The site considered here asks a binder to cover a mostly helical surface on which aliphatic side chains lie among histidines, amides and carboxylates, so nonpolar groups must be buried without leaving their polar neighbours unpaired. The target is a FliG C-terminal domain-containing flagellar motor switch protein from Candidatus Levybacteria, and the binder is a nanobody, numbered sequentially along its chain. All structures and binding outcomes below are computed predictions, and none comes from an experiment.

Target sequence: MKHKHFYSHLIQSTDITLEIAELDIQKQERVNLLSLFEVNIHASVVSAVLDELSPEDKKIFLKHLSEGNHKKLWQHLNQKIKNANRKIENTIKRVKKELLEDIQEAKKLKKKSKSF

Starting nanobody: QVQLQESGGGLVQAGGSLRLSCAASGRDRSVLVMGWFRQAPGTEREFVAAINVIDVFPYYADSVKGRFTISIDKAKNTVYLQMNSLKPEDTAVYYCAADGRRRRRRFRWYWGQGTQVTVSS

Backbone model:
Amino acid sequence: MKHKHFYSHLIQSTDITLEIAELDIQKQERVNLLSLFEVNIHASVVSAVLDELSPEDKKIFLKHLSEGNHKKLWQHLNQKIKNANRKIENTIKRVKKELLEDIQEAKKLKKKSKSF
Amino acid sequence: QVQLQESGGGLVQAGGSLRLSCAASGRDRSVLVMGWFRQAPGTEREFVAAINVIDVFPYYADSVKGRFTISIDKAKNTVYLQMNSLKPEDTAVYYCAADGRRRRRRFRWYWGQGTQVTVSS
Repeated sequence: MKHKHFYSHLIQSTDITLEIAELDIQKQERVNLLSLFEVNIHASVVSAVLDELSPEDKKIFLKHLSEGNHKKLWQHLNQKIKNANRKIENTIKRVKKELLEDIQEAKKLKKKSKSF
Repeated sequence: QVQLQESGGGLVQAGGSLRLSCAASGRDRSVLVMGWFRQAPGTEREFVAAINVIDVFPYYADSVKGRFTISIDKAKNTVYLQMNSLKPEDTAVYYCAADGRRRRRRFRWYWGQGTQVTVSS
């Protein structure tokens, strides 16, 4: 199975999809929200990994990332970051929670004014 | 605080090309994502493209894939949108946007002033 991101096996998107489906918004707004979720999760995960790595290991990680070599990328992360899987999962959960909170805020604002 | 300045908009015939630029300035070094949205009169803003600043990973809306290319010059904190094979439905004000890890509200981006793109048939 080819994955777009090295962390793709750690993502559970069902709750986000359901929450977005409940918004009374146009299809284009729904597409925008899903795209922003993917972008924000990606940026947050990459940032969290870099925060755990030495300058030398940052270069190695970014090289593996650019090459799409997810096996070597995970080997390196597991060697250099204690509990790497767990830390990345926690980052994804945190970002999802923040985005779900923003969706709920947007639902309240939609009832009083225009959305996003 | 991040300030965004767009340039490169204009009038072009269908099938033509334009290149948009957005320079980011300010003291907030936590900008992780830069991108482009567009809005035509009487519509909601539409996501066009975004790029992860750190690993230069691009994202595109389906409506622009294969025609638009987003890129970044990290040294200048500038993101570009190369728009090829332009169609009249691409007519809109194009807004540069940035999302930083300092902002907890992910739906609230820093926005530029916008640049008009008009594609005539």

In the starting model, the binder's CDR2 gathers around target His42, with Ile54 reaching target Val46 and Leu50. Framework residues Arg45 and Phe47 make backbone hydrogen bonds to target Asn32, and in CDR3, Trp109 rests on target Leu36. Each step applies one or more substitutions to the template, which is the best design up to that point.

Step 1 is N52E, and per the model, binding moves sharply downward. Binder Asn52, in CDR2, lies against target His42 and Ala43, whereas the glutamate variant has no reliable bound arrangement. A longer, charged side chain may be hard to accommodate so close to the helix. The substitution is dropped.

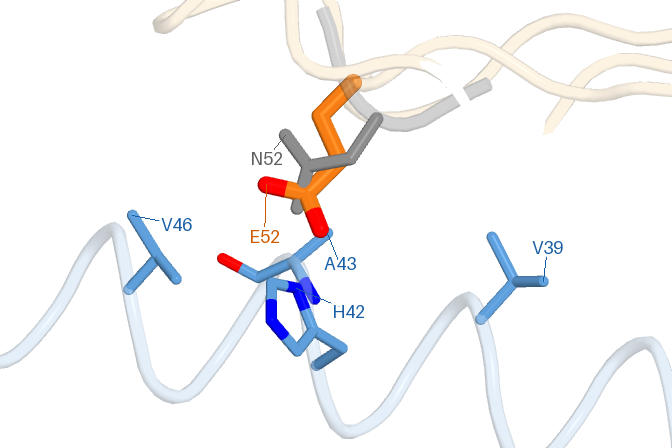
N52E near target Val39, His42, Ala43 and Val46, with the old side chain in gray, the new one in orange and target residues in blue. The close-ups each come from a single predicted structure, whose polar contacts are dashed; a bond that most other predictions lack is treated as absent in the text.

Once N52E+D99L is introduced in step 2, the nanobody is again predicted to be a much weaker binder. Its Asp99, in CDR3, only grazes target Asn40 in the template, and the variant cannot be placed with confidence. Leucine evidently does not rescue Glu52, and the starting design remains the template.

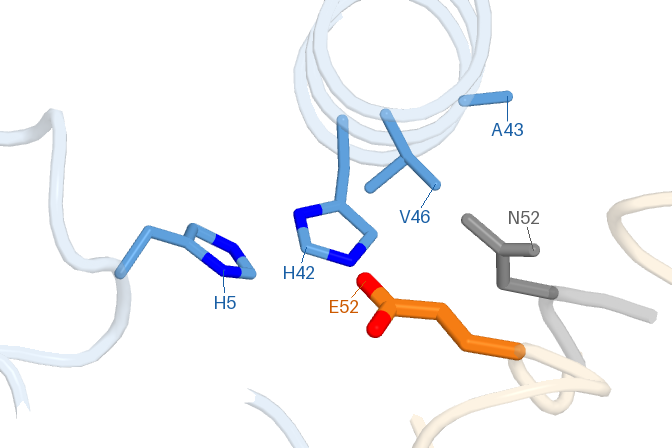
N52E beside target His5, His42, Ala43 and Val46.

With N52E+F107E in step 3, the binder is expected to bind far less tightly. Its CDR3 residue Phe107 originally leans on target Asp102 and Phe116, but no dependable complex emerges for the variant. Because N52E alone has the same result, this discarded pair says little about position 107.

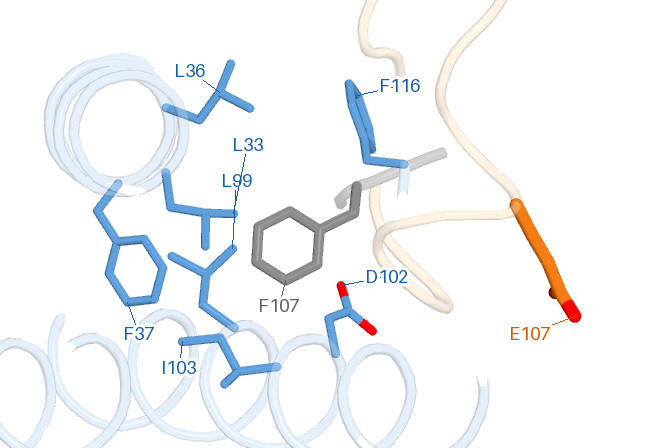
F107E, with the variant laid onto the earlier design's pose, near target Leu36, Phe37, Asp102 and Phe116.

The F57D+F107V variant of step 4 has a far lower predicted affinity than the template and is set aside. It removes both the Phe107 ring and that of CDR2 residue Phe57, which covers target Lys4, His5 and His42. Lost aromatic surface is a plausible cause, but the binding mode is uncertain and the two substitutions cannot be separated.

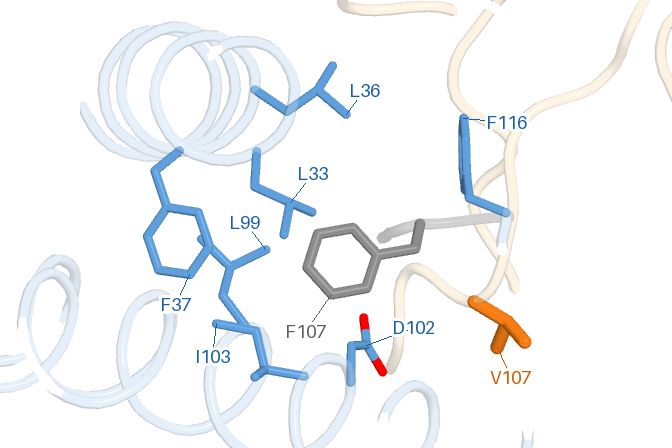
F107V, with the variant laid onto the earlier design's pose, near target Leu36, Phe37, Asp102 and Phe116.

In step 5, D99L alone moves modelled binding neither up nor down. The leucine settles against target Asn40, which the aspartate only brushed, and the binder shifts. Its Arg106 gains a salt bridge to target Asp102, and its Phe107 leaves that aspartate for target Ser44. Meanwhile, target His42 loses its packing with binder Phe57 and its hydrogen bond with Tyr59. Gains and losses appear to cancel, and the template is unchanged.

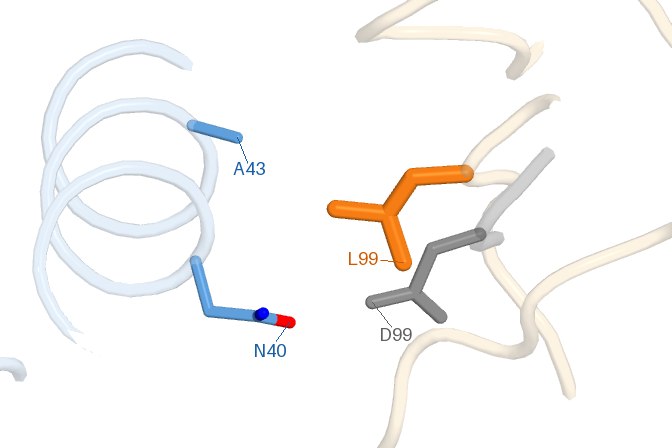
D99L beside target Asn40 and Ala43.

Once F57L is made in step 6, the design becomes a much weaker binder in the prediction, with no well-defined complex, and is not kept. Leucine preserves hydrophobicity but lacks the flat face that Phe57 presents to target Lys4, His5 and His42. Together with the aspartate variant, this suggests that the histidines are better matched by an aromatic ring.

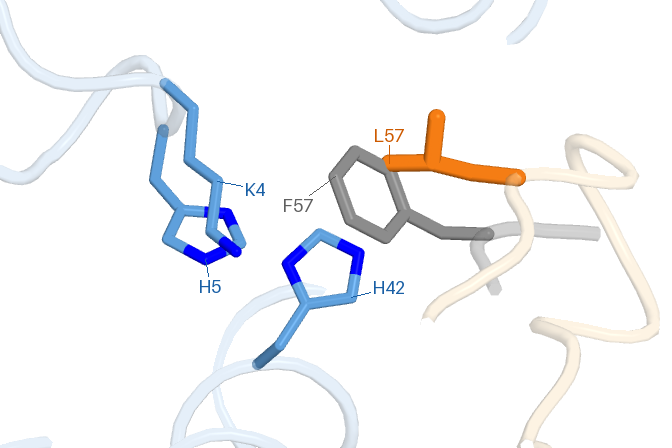
F57L among target Lys4, His5 and His42.

With F107P in step 7, the binder is expected to bind more tightly. Proline gives up the phenylalanine's contacts with target Asp102 and Phe116 and sits against target Asn40, while binder Arg106 forms a salt bridge to Asp102. Removing the bulky ring may let CDR3 offer that carboxylate a more suitable partner. This variant becomes the template.

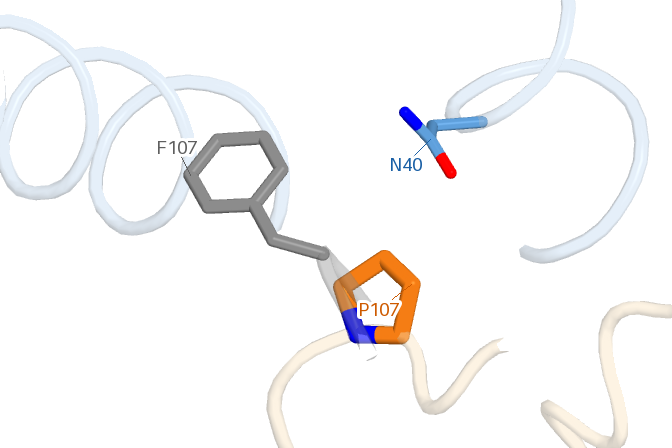
F107P near target Asn40, with the old binder laid onto the new pose.

Step 8 repeats F57L, and the variant is predicted to bind far less tightly than the new template. The binder's ring contacts with target Lys4, His5 and His42 again give way to an undetermined binding mode. The change in CDR3 does not seem to relieve the need for Phe57, which stays.

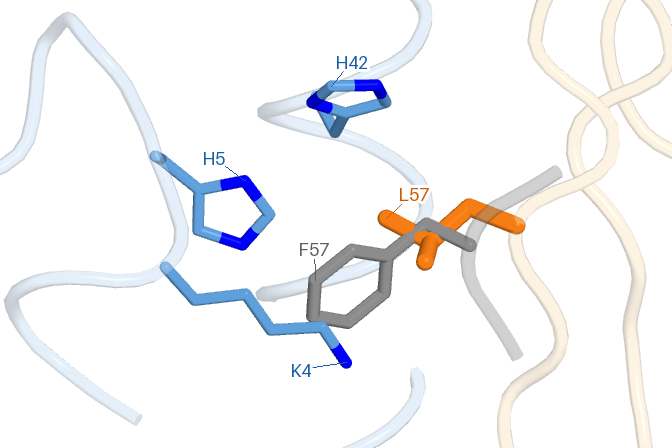
F57L in the Pro107 background, near target Lys4, His5 and His42.

For D99L+P107E in step 9, computed binding moves upward. Binder Leu99 lies against target Asn40, the previous partner of Pro107. Glu107 hydrogen-bonds to target Ser44 and forms a salt bridge with target Arg94, although it also approaches the like-charged Glu98. The binder shifts, bringing its Arg106 onto target Glu98 and its Trp109 onto target Val39. The new polar pairings offer an explanation, but neither substitution is tested alone on this template. Both are carried forward.

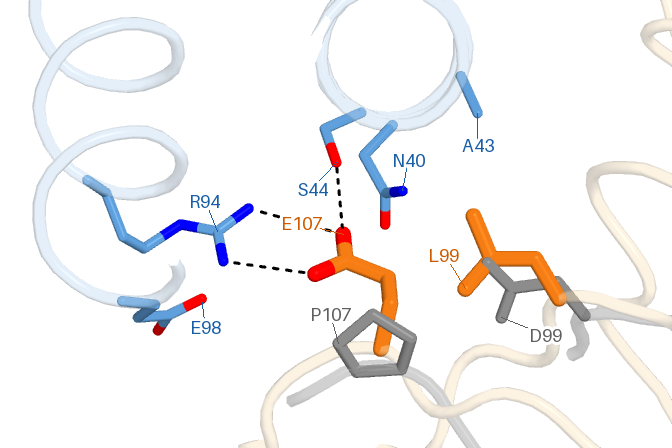
D99L+P107E with target Asn40, Ala43, Ser44, Arg94 and Glu98.

Once N52E is introduced into this background in step 10, predicted binding is again much weaker. Binder Asn52 still adjoins target His42 in the template, and glutamate once more leaves the complex unresolved. The intolerance thus appears local to CDR2, and asparagine is retained.

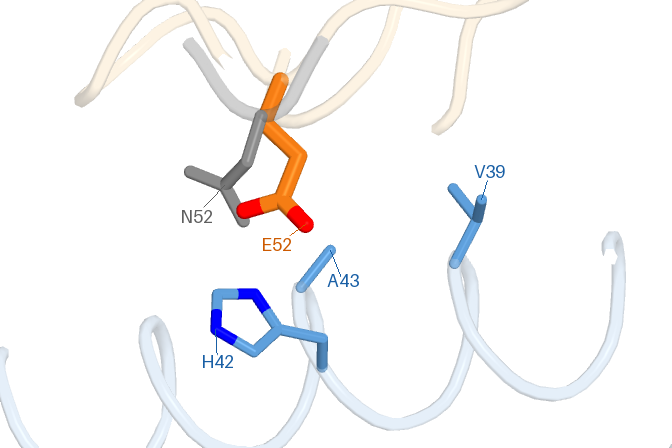
N52E in the Leu99 and Glu107 background, near target Val39, His42 and Ala43.

With Y59Q+R101T in step 11, the binder is expected to bind far less tightly. Its CDR2 residue Tyr59 hydrogen-bonds to target His5 and His42 and also covers Glu38 and Val39, whereas glutamine keeps only the packing on Glu38 and Val39. In CDR3, Arg101 hydrogen-bonds to target Ser47 and pairs with target Asp51, while threonine finds no lasting partner. Binder Trp109 gains a hydrogen bond to target Asn40, apparently too little to compensate. Either loss could be responsible, and the pair is dropped.

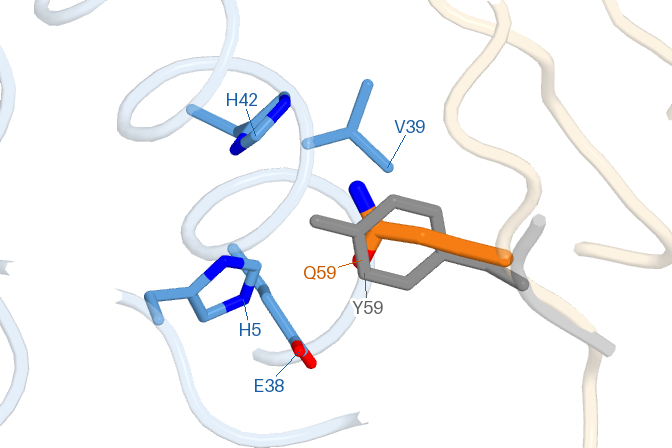
Y59Q with target His5, Glu38, Val39 and His42.

The R101L variant of step 12 also falls far below the template in predicted affinity. Leucine cannot reproduce the arginine's polar bonds to target Ser47 and Asp51, and it only skims the serine. Farther away, target His42 loses the packing of binder Phe57 and the hydrogen bond from Tyr59. The cost may therefore involve the seating of the whole binder as well as the local bonds. Arg101 stays.

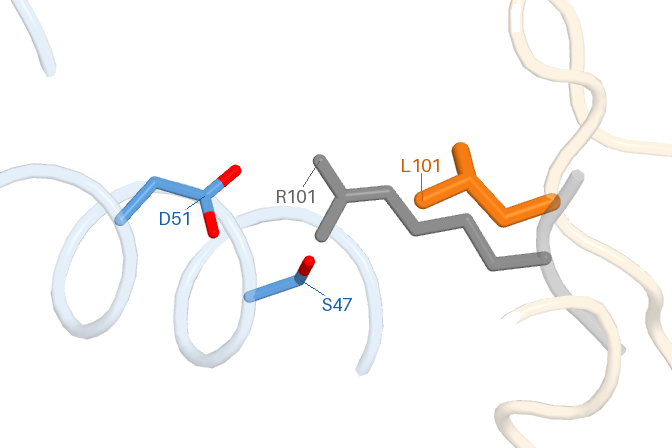
R101L beside target Ser47 and Asp51.

After E107K in step 13, modelled binding moves downward. The charge reversal removes the binder's hydrogen bond to target Ser44 and puts a positive group beside target Arg94, its former salt-bridge partner. Although an acidic residue, target Glu98, is also close, Arg94 appears to set the charge preference here. The template keeps Glu107.

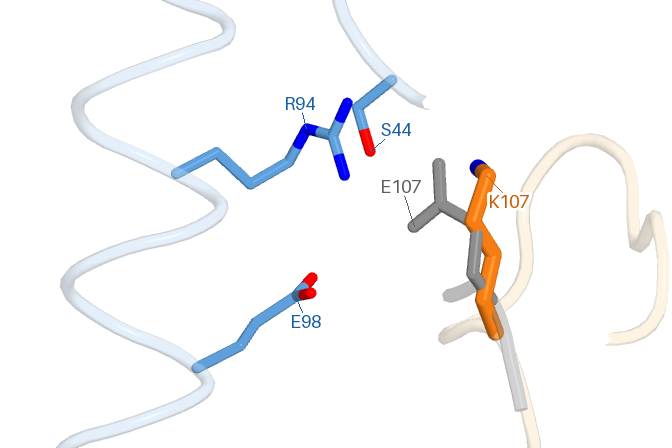
E107K among target Ser44, Arg94 and Glu98.

Once R101H is introduced in step 14, the nanobody is predicted to be a weaker binder, though the drop is smaller than with leucine. Histidine is shorter than arginine and mostly neutral, and it makes only glancing contact with target Ser47 and Asp51. Binder Phe57 and Tyr59 disengage from target His42. A new salt bridge from binder Glu44 to target Lys110 and a hydrogen bond from binder Trp109 to target Asn40 may soften the loss, but the substitution is not adopted.

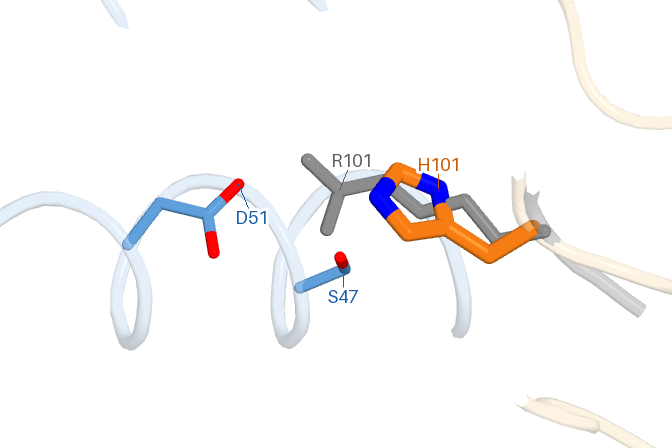
R101H beside target Ser47 and Asp51.

With N52A in step 15, the binder is expected to bind far less tightly, and the template stands. Alanine still touches target His42, but distant contacts disappear: the backbone hydrogen bond between binder Phe47 and target Asn32, the packing of Leu99 on target Asn40, and the hydrogen bond from Glu107 to target Ser44. Small size alone is evidently insufficient. A polar group at position 52 may help to shape CDR2, although the contacts do not show how.

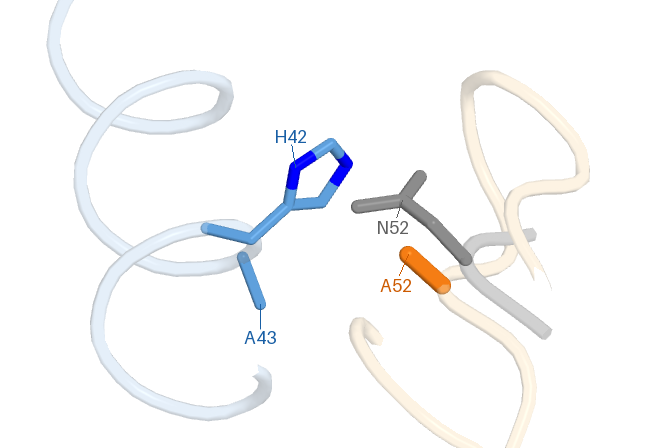
N52A beside target His42 and Ala43.

The A50W+N52S+W109Y variant of step 16 is predicted to bind more tightly than the template. In CDR2, where Ala50 hardly reaches target Val39, tryptophan spreads over target Ser35, Leu36 and Val39 and hydrogen-bonds to Ser35. Binder Ser52 maintains the contact with target His42, and Tyr109 keeps target Leu36 while releasing Val39. In the framework, Phe37 moves from target Leu36 to Asn32, and Glu44 comes against target Gln26 and Gln28. Binder Leu32 and Arg106 lose their packing on target Ala43 and Glu98, respectively. The indole plausibly fills unused space, but no single substitution can be credited, and all three enter the template.

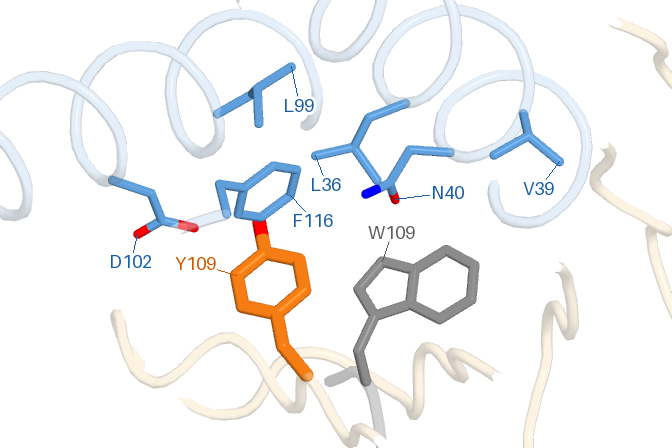
W109Y with target Leu36, Val39, Asn40, Asp102 and Phe116.

For S52R+R102N in step 17, binding moves sharply downward in the model, and no credible complex is obtained. The pair puts a long cation where binder Ser52 meets target His42. It also removes CDR3 residue Arg102, which lies along target Glu98 and forms a salt bridge with target Asp102. Crowding at position 52 would agree with the glutamate results, although the second substitution may contribute. Neither is kept.

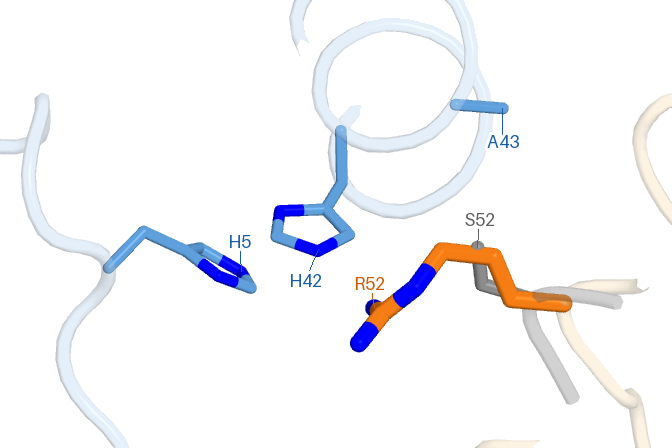
S52R near target His5, His42 and Ala43.

Once S52T is introduced in step 18, the design becomes a tighter binder by prediction. Threonine rests on target His42 as serine does, keeping the hydroxyl and adding a methyl group. In CDR3, Arg105 gains a salt bridge to target Glu105 and Arg108 a hydrogen bond to target Asn40, while binder Tyr59 no longer packs against target His5. The branched side chain may fit more snugly or steady the loop, but the local contact does not itself explain the gain. This variant becomes the template.

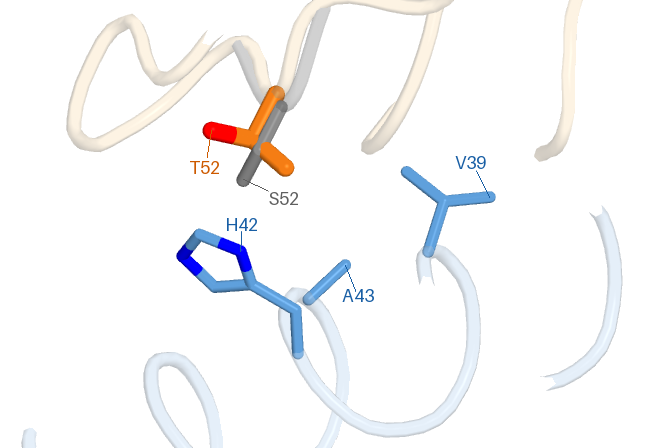
S52T with target Val39, His42 and Ala43.

With L99I+R101G+R102A in step 19, the binder is expected to bind about as tightly as before. Its Ile99 only grazes target Leu36, Val39 and Asn40, where leucine sat firmly on Leu36. Gly101 abandons target Ser47 and Asp51, and Ala102 abandons the salt bridges to target Glu98 and Asp102. Binder Tyr59 also leaves target His42, and Arg105 parts from target Glu105. The contacts do not explain why these losses are tolerated, but the result shows that Arg101 is not required in every background. The template is retained.

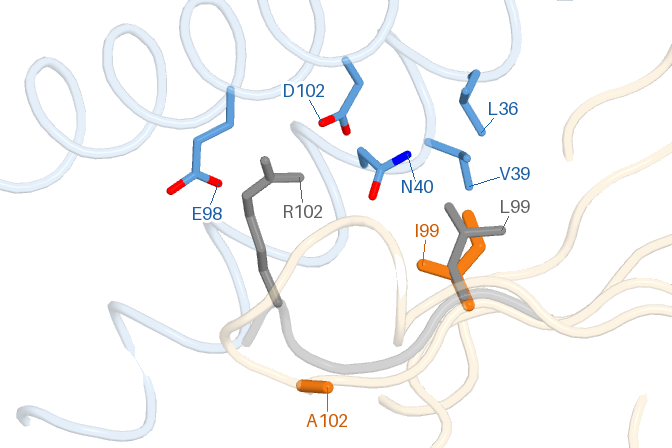
L99I+R102A with target Leu36, Val39, Asn40, Glu98 and Asp102.

The best design overall is that of step 18, which differs from the start by A50W+N52T+D99L+F107E+W109Y. It is predicted to bind far more tightly than the starting nanobody, and its interface is modelled with confidence.

Final sequence: QVQLQESGGGLVQAGGSLRLSCAASGRDRSVLVMGWFRQAPGTEREFVAWITVIDVFPYYADSVKGRFTISIDKAKNTVYLQMNSLKPEDTAVYYCAALGRRRRRRERYYWGQGTQVTVSS

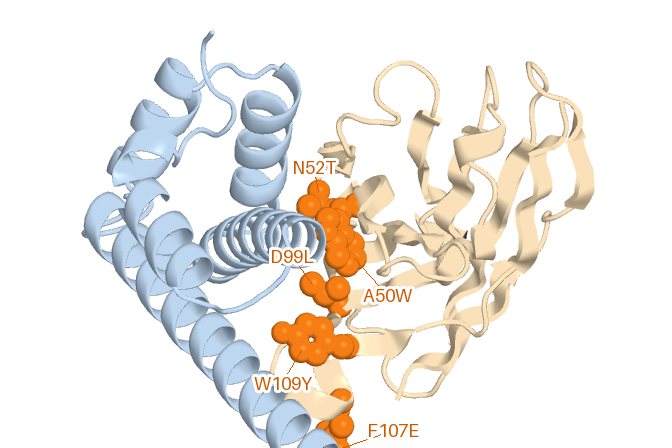
The whole final complex, with the target in pale blue, the binder in pale orange and the side chains that differ from the start as orange spheres.

The predictions favor a binder whose CDR2 closely surrounds target His42. Binder position 52 does best with a compact, neutral, polar side chain, with threonine preferred over serine. Alanine and glutamate are strongly disfavored there, and arginine probably is too. Position 57 favors an aromatic ring against target His5 and His42, for which leucine is no substitute. Tyr59 hydrogen-bonds to the same histidines and is worth keeping, although it is never varied alone.

Along the same helix, the favored design covers target Ser35, Leu36 and Val39 with Trp50, Leu99 and Tyr109, residues whose gains are seen only in combinations. Its framework backbone bonds to target Asn32, the packing of Ile54 on target Val46 and Leu50, and the hydrogen bond from Asp55 to target His42 persist from the start but are untested.

In CDR3, the predictions favor matching charge to the immediate surroundings. At binder position 107, proline is preferred over phenylalanine, and glutamate over lysine when target Arg94 is near, although Glu107 is not among the contacts of the final model. Arginines at 101, 102 and 105 complement target Asp51, Glu98, Asp102 and Glu105. Replacing Arg101 alone with leucine or histidine is best avoided, yet these salt bridges can be lost together at no clear predicted cost in the Thr52 design. The most consistent requirement is the fit of binder positions 52 and 57 around target His42.